The target is a monooxygenase from Actinomycetes.

Target sequence: MAEPETFRAVLHMEITPGTGQEFEETWRDIARTISEQPANLGQWLLRESGSEGSYYVMTDWADEASFREFELSAPHVENRKRLGRYRRAGSMATMRLIGRAGLEAA

Starting antibody Fv, with VH and VL each numbered sequentially: VH: QVQLQQSGPRLVRPSQTLSLTCAISGDSITNSLSSWSWIRQSPSRGLEWLGRTVVYGPGYNYYAVSVKSRITVNPDTSRNQFTLQLNSVTPEDTALYYCAREGDDKDQVGLFDYWGQGTLVTVSS VL: QSALTQPASVSGSPGQSITISCTGTSSDVGGLNLVSWYQQHPDKAPKVLLYDVSKRPSGVSSRFSGSKSGNTASLTISGLQAEDQADYHCSSYTSSKEWVFGGGTKLTVL

Predicted structure:
Amino acid sequence: MAEPETFRAVLHMEITPGTGQEFEETWRDIARTISEQPANLGQWLLRESGSEGSYYVMTDWADEASFREFELSAPHVENRKRLGRYRRAGSMATMRLIGRAGLEAA
Amino acid sequence: QVQLQQSGPRLVRPSQTLSLTCAISGDSITNSLSSWSWIRQSPSRGLEWLGRTVVYGPGYNYYAVSVKSRITVNPDTSRNQFTLQLNSVTPEDTALYYCAREGDDKDQVGLFDYWGQGTLVTVSS
Amino acid sequence: QSALTQPASVSGSPGQSITISCTGTSSDVGGLNLVSWYQQHPDKAPKVLLYDVSKRPSGVSSRFSGSKSGNTASLTISGLQAEDQADYHCSSYTSSKEWVFGGGTKLTVL
Repeated sequence: MAEPETFRAVLHMEITPGTGQEFEETWRDIARTISEQPANLGQWLLRESGSEGSYYVMTDWADEASFREFELSAPHVENRKRLGRYRRAGSMATMRLIGRAGLEAA
Repeated sequence: QVQLQQSGPRLVRPSQTLSLTCAISGDSITNSLSSWSWIRQSPSRGLEWLGRTVVYGPGYNYYAVSVKSRITVNPDTSRNQFTLQLNSVTPEDTALYYCAREGDDKDQVGLFDYWGQGTLVTVSS
Repeated sequence: QSALTQPASVSGSPGQSITISCTGTSSDVGGLNLVSWYQQHPDKAPKVLLYDVSKRPSGVSSRFSGSKSGNTASLTISGLQAEDQADYHCSSYTSSKEWVFGGGTKLTVL
């Protein structure tokens, strides 16, 4: 049997210069709240090498339905507002993990 | 600058489907930081939010309870537009219909920041 | 029936201040901080004045201010001007993931 494919959301954010520490602390606070969702499988904050103020925010979910239910929930609309205060530009992509190779042995 | 341009018929007969289109310029329908909504206005009900589309997931759209059995909102990424279909209309669906962007960008979250010009749709025989 | 309650009309003289109320429930106005206000002149689409209860978008006059107490949000317009004569609508996000609107308030500047 094929395993369920992890649903991934990746948010790219260009943040206001000089606010990186505040942004990172805000992300950490929001991530704690997202971790309480049973369907959330993981979260990552990445700073792009060689590009100050460019971040990627990644979240993994058991399925798309669970992500969409959370995405539009009133508490998370308020979370998006808190992060958005730092954003000059951004985009989001959603995807499925359809293959993995390397470190994690099954 | 973001602009929303509406099109569609202005007269629809009872029991038929009301169909409207909203074309987007200055932004992309695939902007995942925004949602795209239809809102209507009538003298008896005022402004009434009908529903929204979330890009690449029409099965995850949210619709107002009052219309959810009859409404569909679909994105069309190839034409950078989204549509409203409201089935089985009655004269009570006569209203001024707007499309709108629900902004979620920078410090402008949770509001309708850009509106179409409005389309007065009359439902009568 | 609108989900949020606004007075049908209010009036004021140039230079005065007026306040328009918007009353909902703990599932919308009271429980969330996602209230917005829209100004609508005749034959025009609504234009946002305030969001998140009290924040003004760029280009909106500081004469417009907002507040909330309990289940009631308020729009205050200070220094009334003739061009403020319009309809005003409040809106709130709900715990059911919908937007709801008030019935609208017609402001007359005498």

Every structure and binding outcome here is a computed prediction, and none has been measured.

The first variant is VH S32->F/L33->Y/K106->Y. VH S32 hydrogen-bonds to the backbone of target M92, VH L33 rests against target R87 and G90, and VH K106 grazes target G84, R85 and R87. Adding these changes should leave binding about the same. VH F32 now meets target L11, G90 and S91, VH Y33 lies on target R87, and VH Y106 stays peripheral. New packing may offset the lost hydrogen bond. The start remains the working design, the one on which each variant is built.

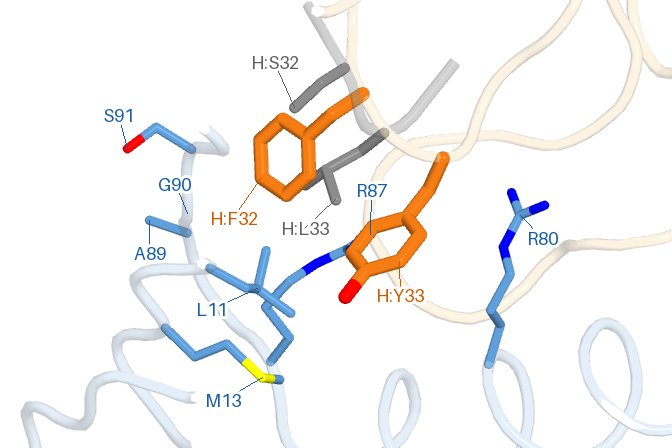
VH L33->Y/S32->F near target L11, R87, G90 and S91, with old side chains gray, new ones orange and target residues blue. The close-ups each come from a single predicted structure, whose polar contacts are dashed; the text counts only contacts that most of the models share.

Next is VH L33->F/D104->L with VL K97->F. VH L33 touches target R87 and G90, while VH D104 only brushes that arginine. VL K97 lies along target E69, L72 and S73, forming a salt bridge with the glutamate. This variant is predicted to lose affinity. It cannot be placed reliably on the target, so its contacts are unknown. Losing the charge pair is one plausible cause.

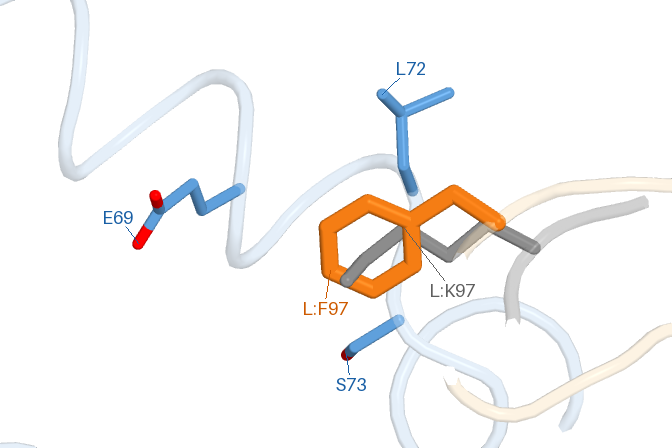
VL K97->F beside target E69, L72 and S73.

VH L33->K/K106->Y with VL K97->W alters two residues near target R87, along with the lysine paired with target E69. The variant shows reduced predicted binding, and no dependable pose emerges. A lysine at VH 33 might repel target R87, and tryptophan cannot replace the salt bridge, but these effects cannot be separated.

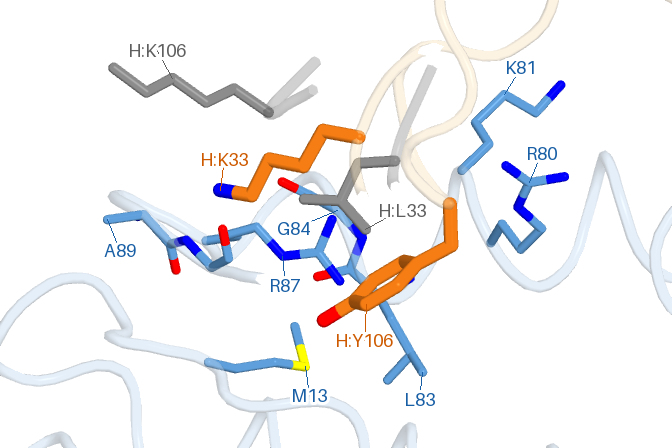
VH K106->Y/L33->K, overlaid on the working design's pose near target G84, R87 and G90.

VH Y56->L replaces a CDR-H2 tyrosine that makes only glancing contact with target E64. This change should make binding much weaker, and it leaves the binder's placement uncertain. So light a contact does not explain the loss. The aromatic ring may instead support the shape of its own loop.

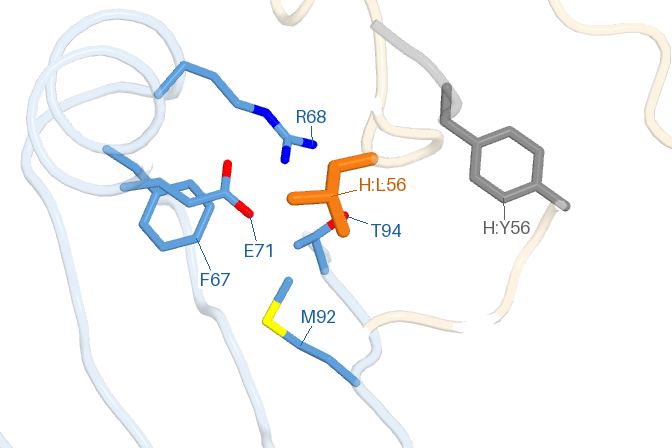
VH Y56->L, overlaid on the working design's pose near target R68, E71, M92 and T94.

Now take VH S32->P/L33->M/D104->R. The old serine bonds to the backbone of target M92, the leucine covers target R87 and G90, and the aspartate skims target R87. The variant is expected to lose affinity. Without a trustworthy pose, we can only suggest reasons: proline removes a hydrogen-bond donor and constrains CDR-H1, while arginine brings positive charge toward target R87.

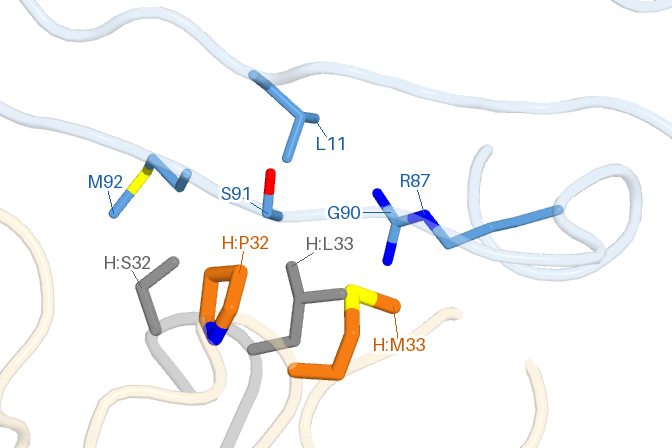
VH L33->M/S32->P, overlaid on the working design's pose near target R87, G90 and M92.

VL K55->F/Y93->V/K97->D is confined to the light chain. VL K55 sits near the like-charged target R85, and VL K97 pairs with target E69. VL Y93 hydrogen-bonds to the backbone of target L72 and leans on target A74 and V77. The variant shows greatly reduced predicted binding, with no settled pose. Any relief of repulsion is probably outweighed by losing the tyrosine's contacts, by setting an acid beside target E69, or both.

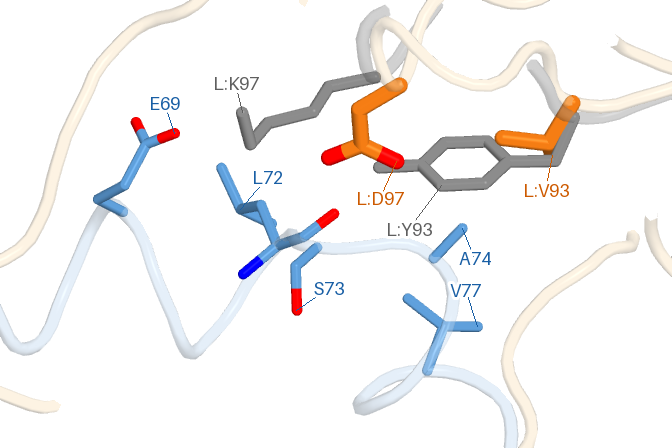
VL K97->D/Y93->V, overlaid on the working design's pose near target E69, L72, A74 and V77.

Consider VH D104->W with VL D52->Q/K97->I. VH D104 lies at the edge of target R87, VL D52 contacts target K81, and VL K97 bridges to target E69. Adding these changes should weaken binding greatly. The modelled complex is too uncertain to read, but every change removes a charge that faced an opposite one, which suggests lost electrostatic complementarity.

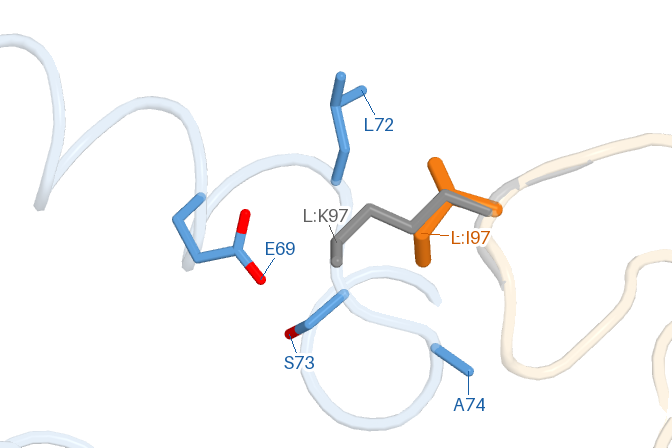
VL K97->I, overlaid on the working design's pose near target E69, L72 and S73.

VH S32->F/D105->I with VL D52->N replaces the serine bonded to target M92, an aspartate grazing target R87 and the aspartate against target K81. This variant is predicted to lose much of its affinity, and its position on the target is unresolved. VH S32->F was tolerated in the first variant, so suspicion falls on the two lost acids, though neither is tested alone.

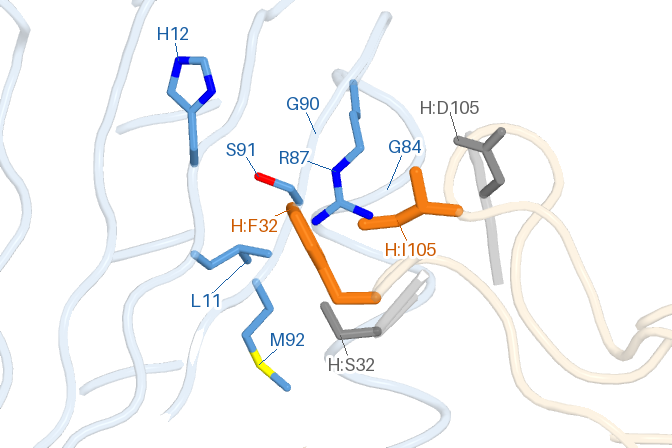
VH S32->F/D105->I, overlaid on the working design's pose near target L11, R87 and M92.

The next variant is VH V54->E/Y60->G with VL N33->W. VH V54 brushes target E71 and L72, VH Y60 lies across target E64, A65 and R68, and VL N33 hydrogen-bonds through its backbone to target E78. Predicted binding is sharply reduced, and no reliable pose is found. Possible causes include an acid beside target E71, the missing tyrosine ring and extra bulk in CDR-L1.

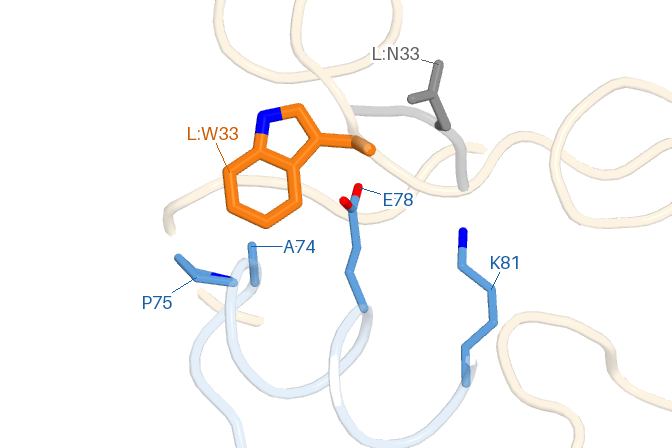
VL N33->W, overlaid on the working design's pose near target A74, P75, E78 and K81.

VH D104->N neutralizes a CDR-H3 aspartate that scarcely reaches target R87. This change should make little difference to binding. The asparagine has no steady target contact, and VL L34 loses its contact with target E78. The charge at VH 104 appears dispensable here, and the working design is still the start.

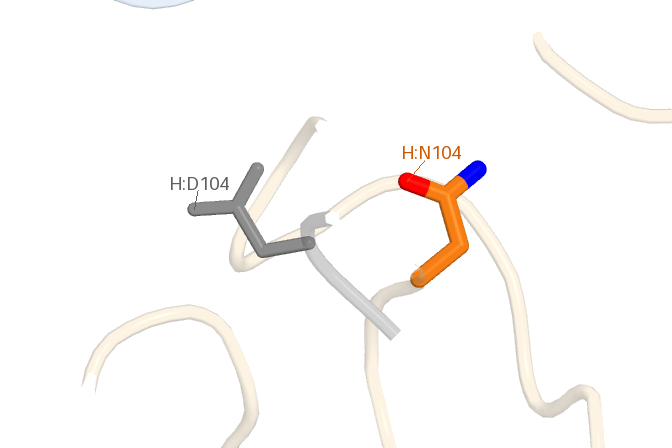
VH D104->N, with the old binder overlaid on the new pose and no target residue close enough to draw.

VL N33->R changes the CDR-L1 residue whose backbone bonds to target E78. The variant is expected to lose a great deal of affinity, and it cannot be positioned with confidence. Although arginine might seem a natural partner for glutamate, the original bond uses the main chain. Asparagine may hold the loop in the required shape, which would also fit the earlier variant with tryptophan here.

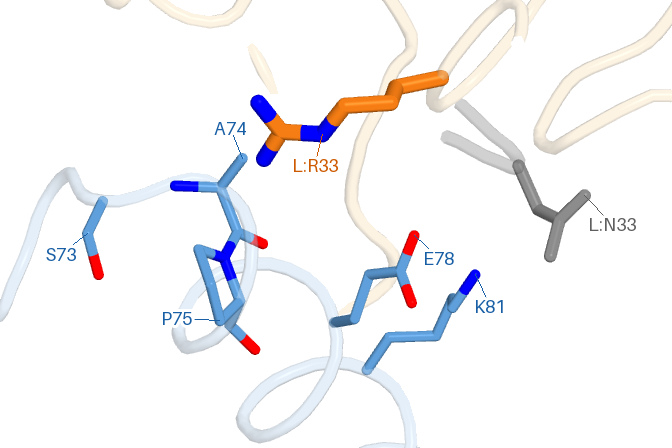
VL N33->R, overlaid on the working design's pose near target P75, E78 and K81.

VH P58->S replaces a CDR-H2 proline that has no consistent contact with the target. The variant shows improved predicted binding and becomes the working design. VH S58 hydrogen-bonds to target E64. Elsewhere, VH Q108 gains contact with target R80, while VH L33 loses contact with target R87. The likely benefit is a hydroxyl donor facing a carboxylate, perhaps helped by a freer backbone.

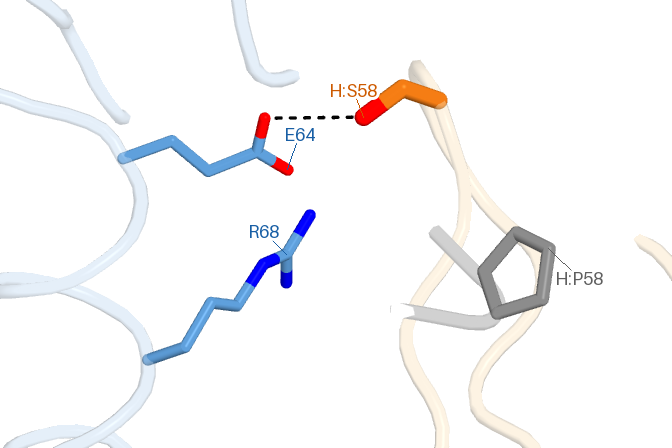
VH P58->S near target E64 and R68, with the old binder overlaid on the new pose.

On that background comes VH S58->Y/K106->G with VL L32->Y. VH S58 bonds to target E64, the backbone of VH K106 now bonds to target R87, and VL L32 touches target A74. Adding these changes should make binding tighter, and all are carried forward. VH Y58 lies against target T94 and M95, VH G106 grazes target R80, K81 and G84, and VL Y32 covers target A74 and P75. VH D104 and D105 gain salt bridges to target R80 and R87, respectively. VH Y60 takes over from VH R52 against target L72, and VH S32 lets go of target M92. Glycine may let CDR-H3 present its acids better, but no single change can be credited.

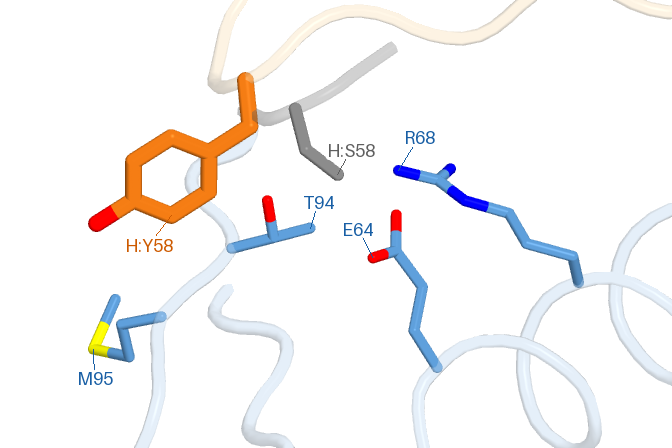
VH S58->Y among target E64, R68, T94 and M95.

Next comes VH S32->Y/R52->L with VL K97->Y. In the working design, VH S32 touches target S91, VH R52 skims target L72, and VL K97 lies along target E69, L72 and S73. The variant is predicted to lose much of its affinity. VH Y32 spreads over target L11, R87, G90 and S91, but VH L52 makes no steady contact and VL Y97 misses target E69. Both CDR-H3 salt bridges also vanish, so the added aromatic packing probably fails to repay the lost charge pairs.

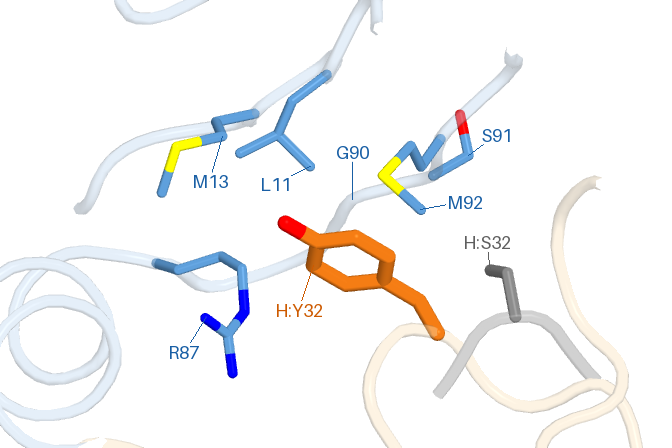
VH S32->Y beside target L11, R87, G90 and S91.

VH L33->F/Y58->S/D104->Q replaces a leucine just reaching target G90, the tyrosine on target T94 and M95, and the aspartate paired with target R80. The variant shows improved predicted binding and becomes the working design. VH F33 nestles against target L11, R87, G90 and S91. VH S58 hydrogen-bonds to target E64, R68 and T94, also engaging the threonine through its own backbone, and VH Q104 holds target R80 by a hydrogen bond. Fuller packing and this polar network may both contribute. VH L33->F also appeared in an earlier variant with weaker predicted binding, so a combination's result need not apply to each member.

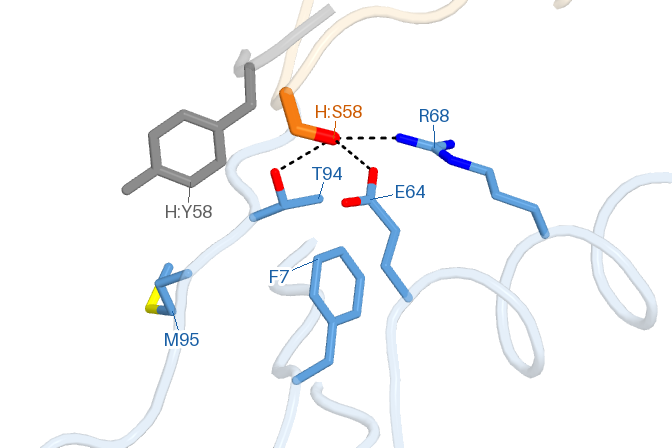
VH Y58->S among target E64, R68, T94 and M95.

VL Y93->R replaces the CDR-L3 tyrosine that bonds to the backbone of target L72 and rests on target A74 and V77. This change should make binding far weaker, and it is not kept. No credible pose results. As with valine earlier, the replacement probably cannot supply both a flat face for the nonpolar patch and a well-placed hydrogen bond.

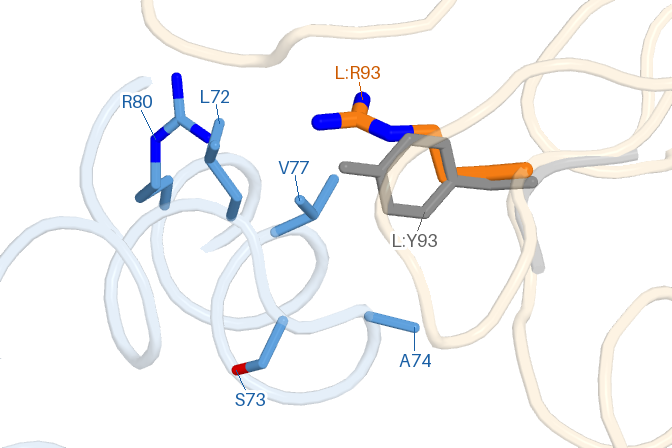
VL Y93->R, overlaid on the working design's pose near target L72, A74 and V77.

The best design overall carries VH L33->F/P58->S/D104->Q/K106->G and VL L32->Y. It is predicted to bind far better than the start, with moderate confidence in the modelled interface.

Final sequence: VH: QVQLQQSGPRLVRPSQTLSLTCAISGDSITNSFSSWSWIRQSPSRGLEWLGRTVVYGSGYNYYAVSVKSRITVNPDTSRNQFTLQLNSVTPEDTALYYCAREGQDGDQVGLFDYWGQGTLVTVSS VL: QSALTQPASVSGSPGQSITISCTGTSSDVGGYNLVSWYQQHPDKAPKVLLYDVSKRPSGVSSRFSGSKSGNTASLTISGLQAEDQADYHCSSYTSSKEWVFGGGTKLTVL

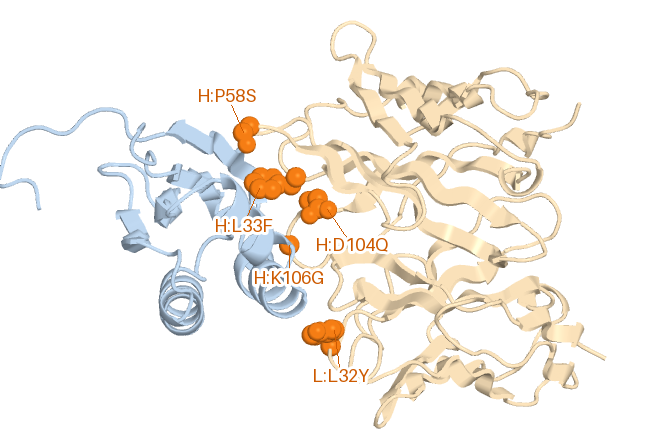
The final complex, with the target pale blue, the binder pale orange and side chains that differ from the start as orange spheres.

The predictions favor a binder that matches this target patch by patch. The nonpolar surface of target L72, A74, P75 and V77 takes tyrosines at VH 60, VH 62, VL 32 and especially VL 93, together with VL L34. Near target E64, R68 and T94, serine at VH 58 is the only change that improves predicted binding when tested alone. Phenylalanine at VH 33, against target L11 and G90, and glycine at VH 106 are supported only in combination. Charged target residues favor complementary partners: VL K97 for E69, VL D52 for K81 and VH D105 for R87, while neutral VH Q104 suffices for R80.

The clearest changes to avoid are VH Y56->L, VL N33->R and VL Y93->R, each of which sharply lowers predicted affinity alone. Every variant replacing VL K97 or VL D52 also fares worse, though always alongside other changes, so the predictions favor keeping those charges.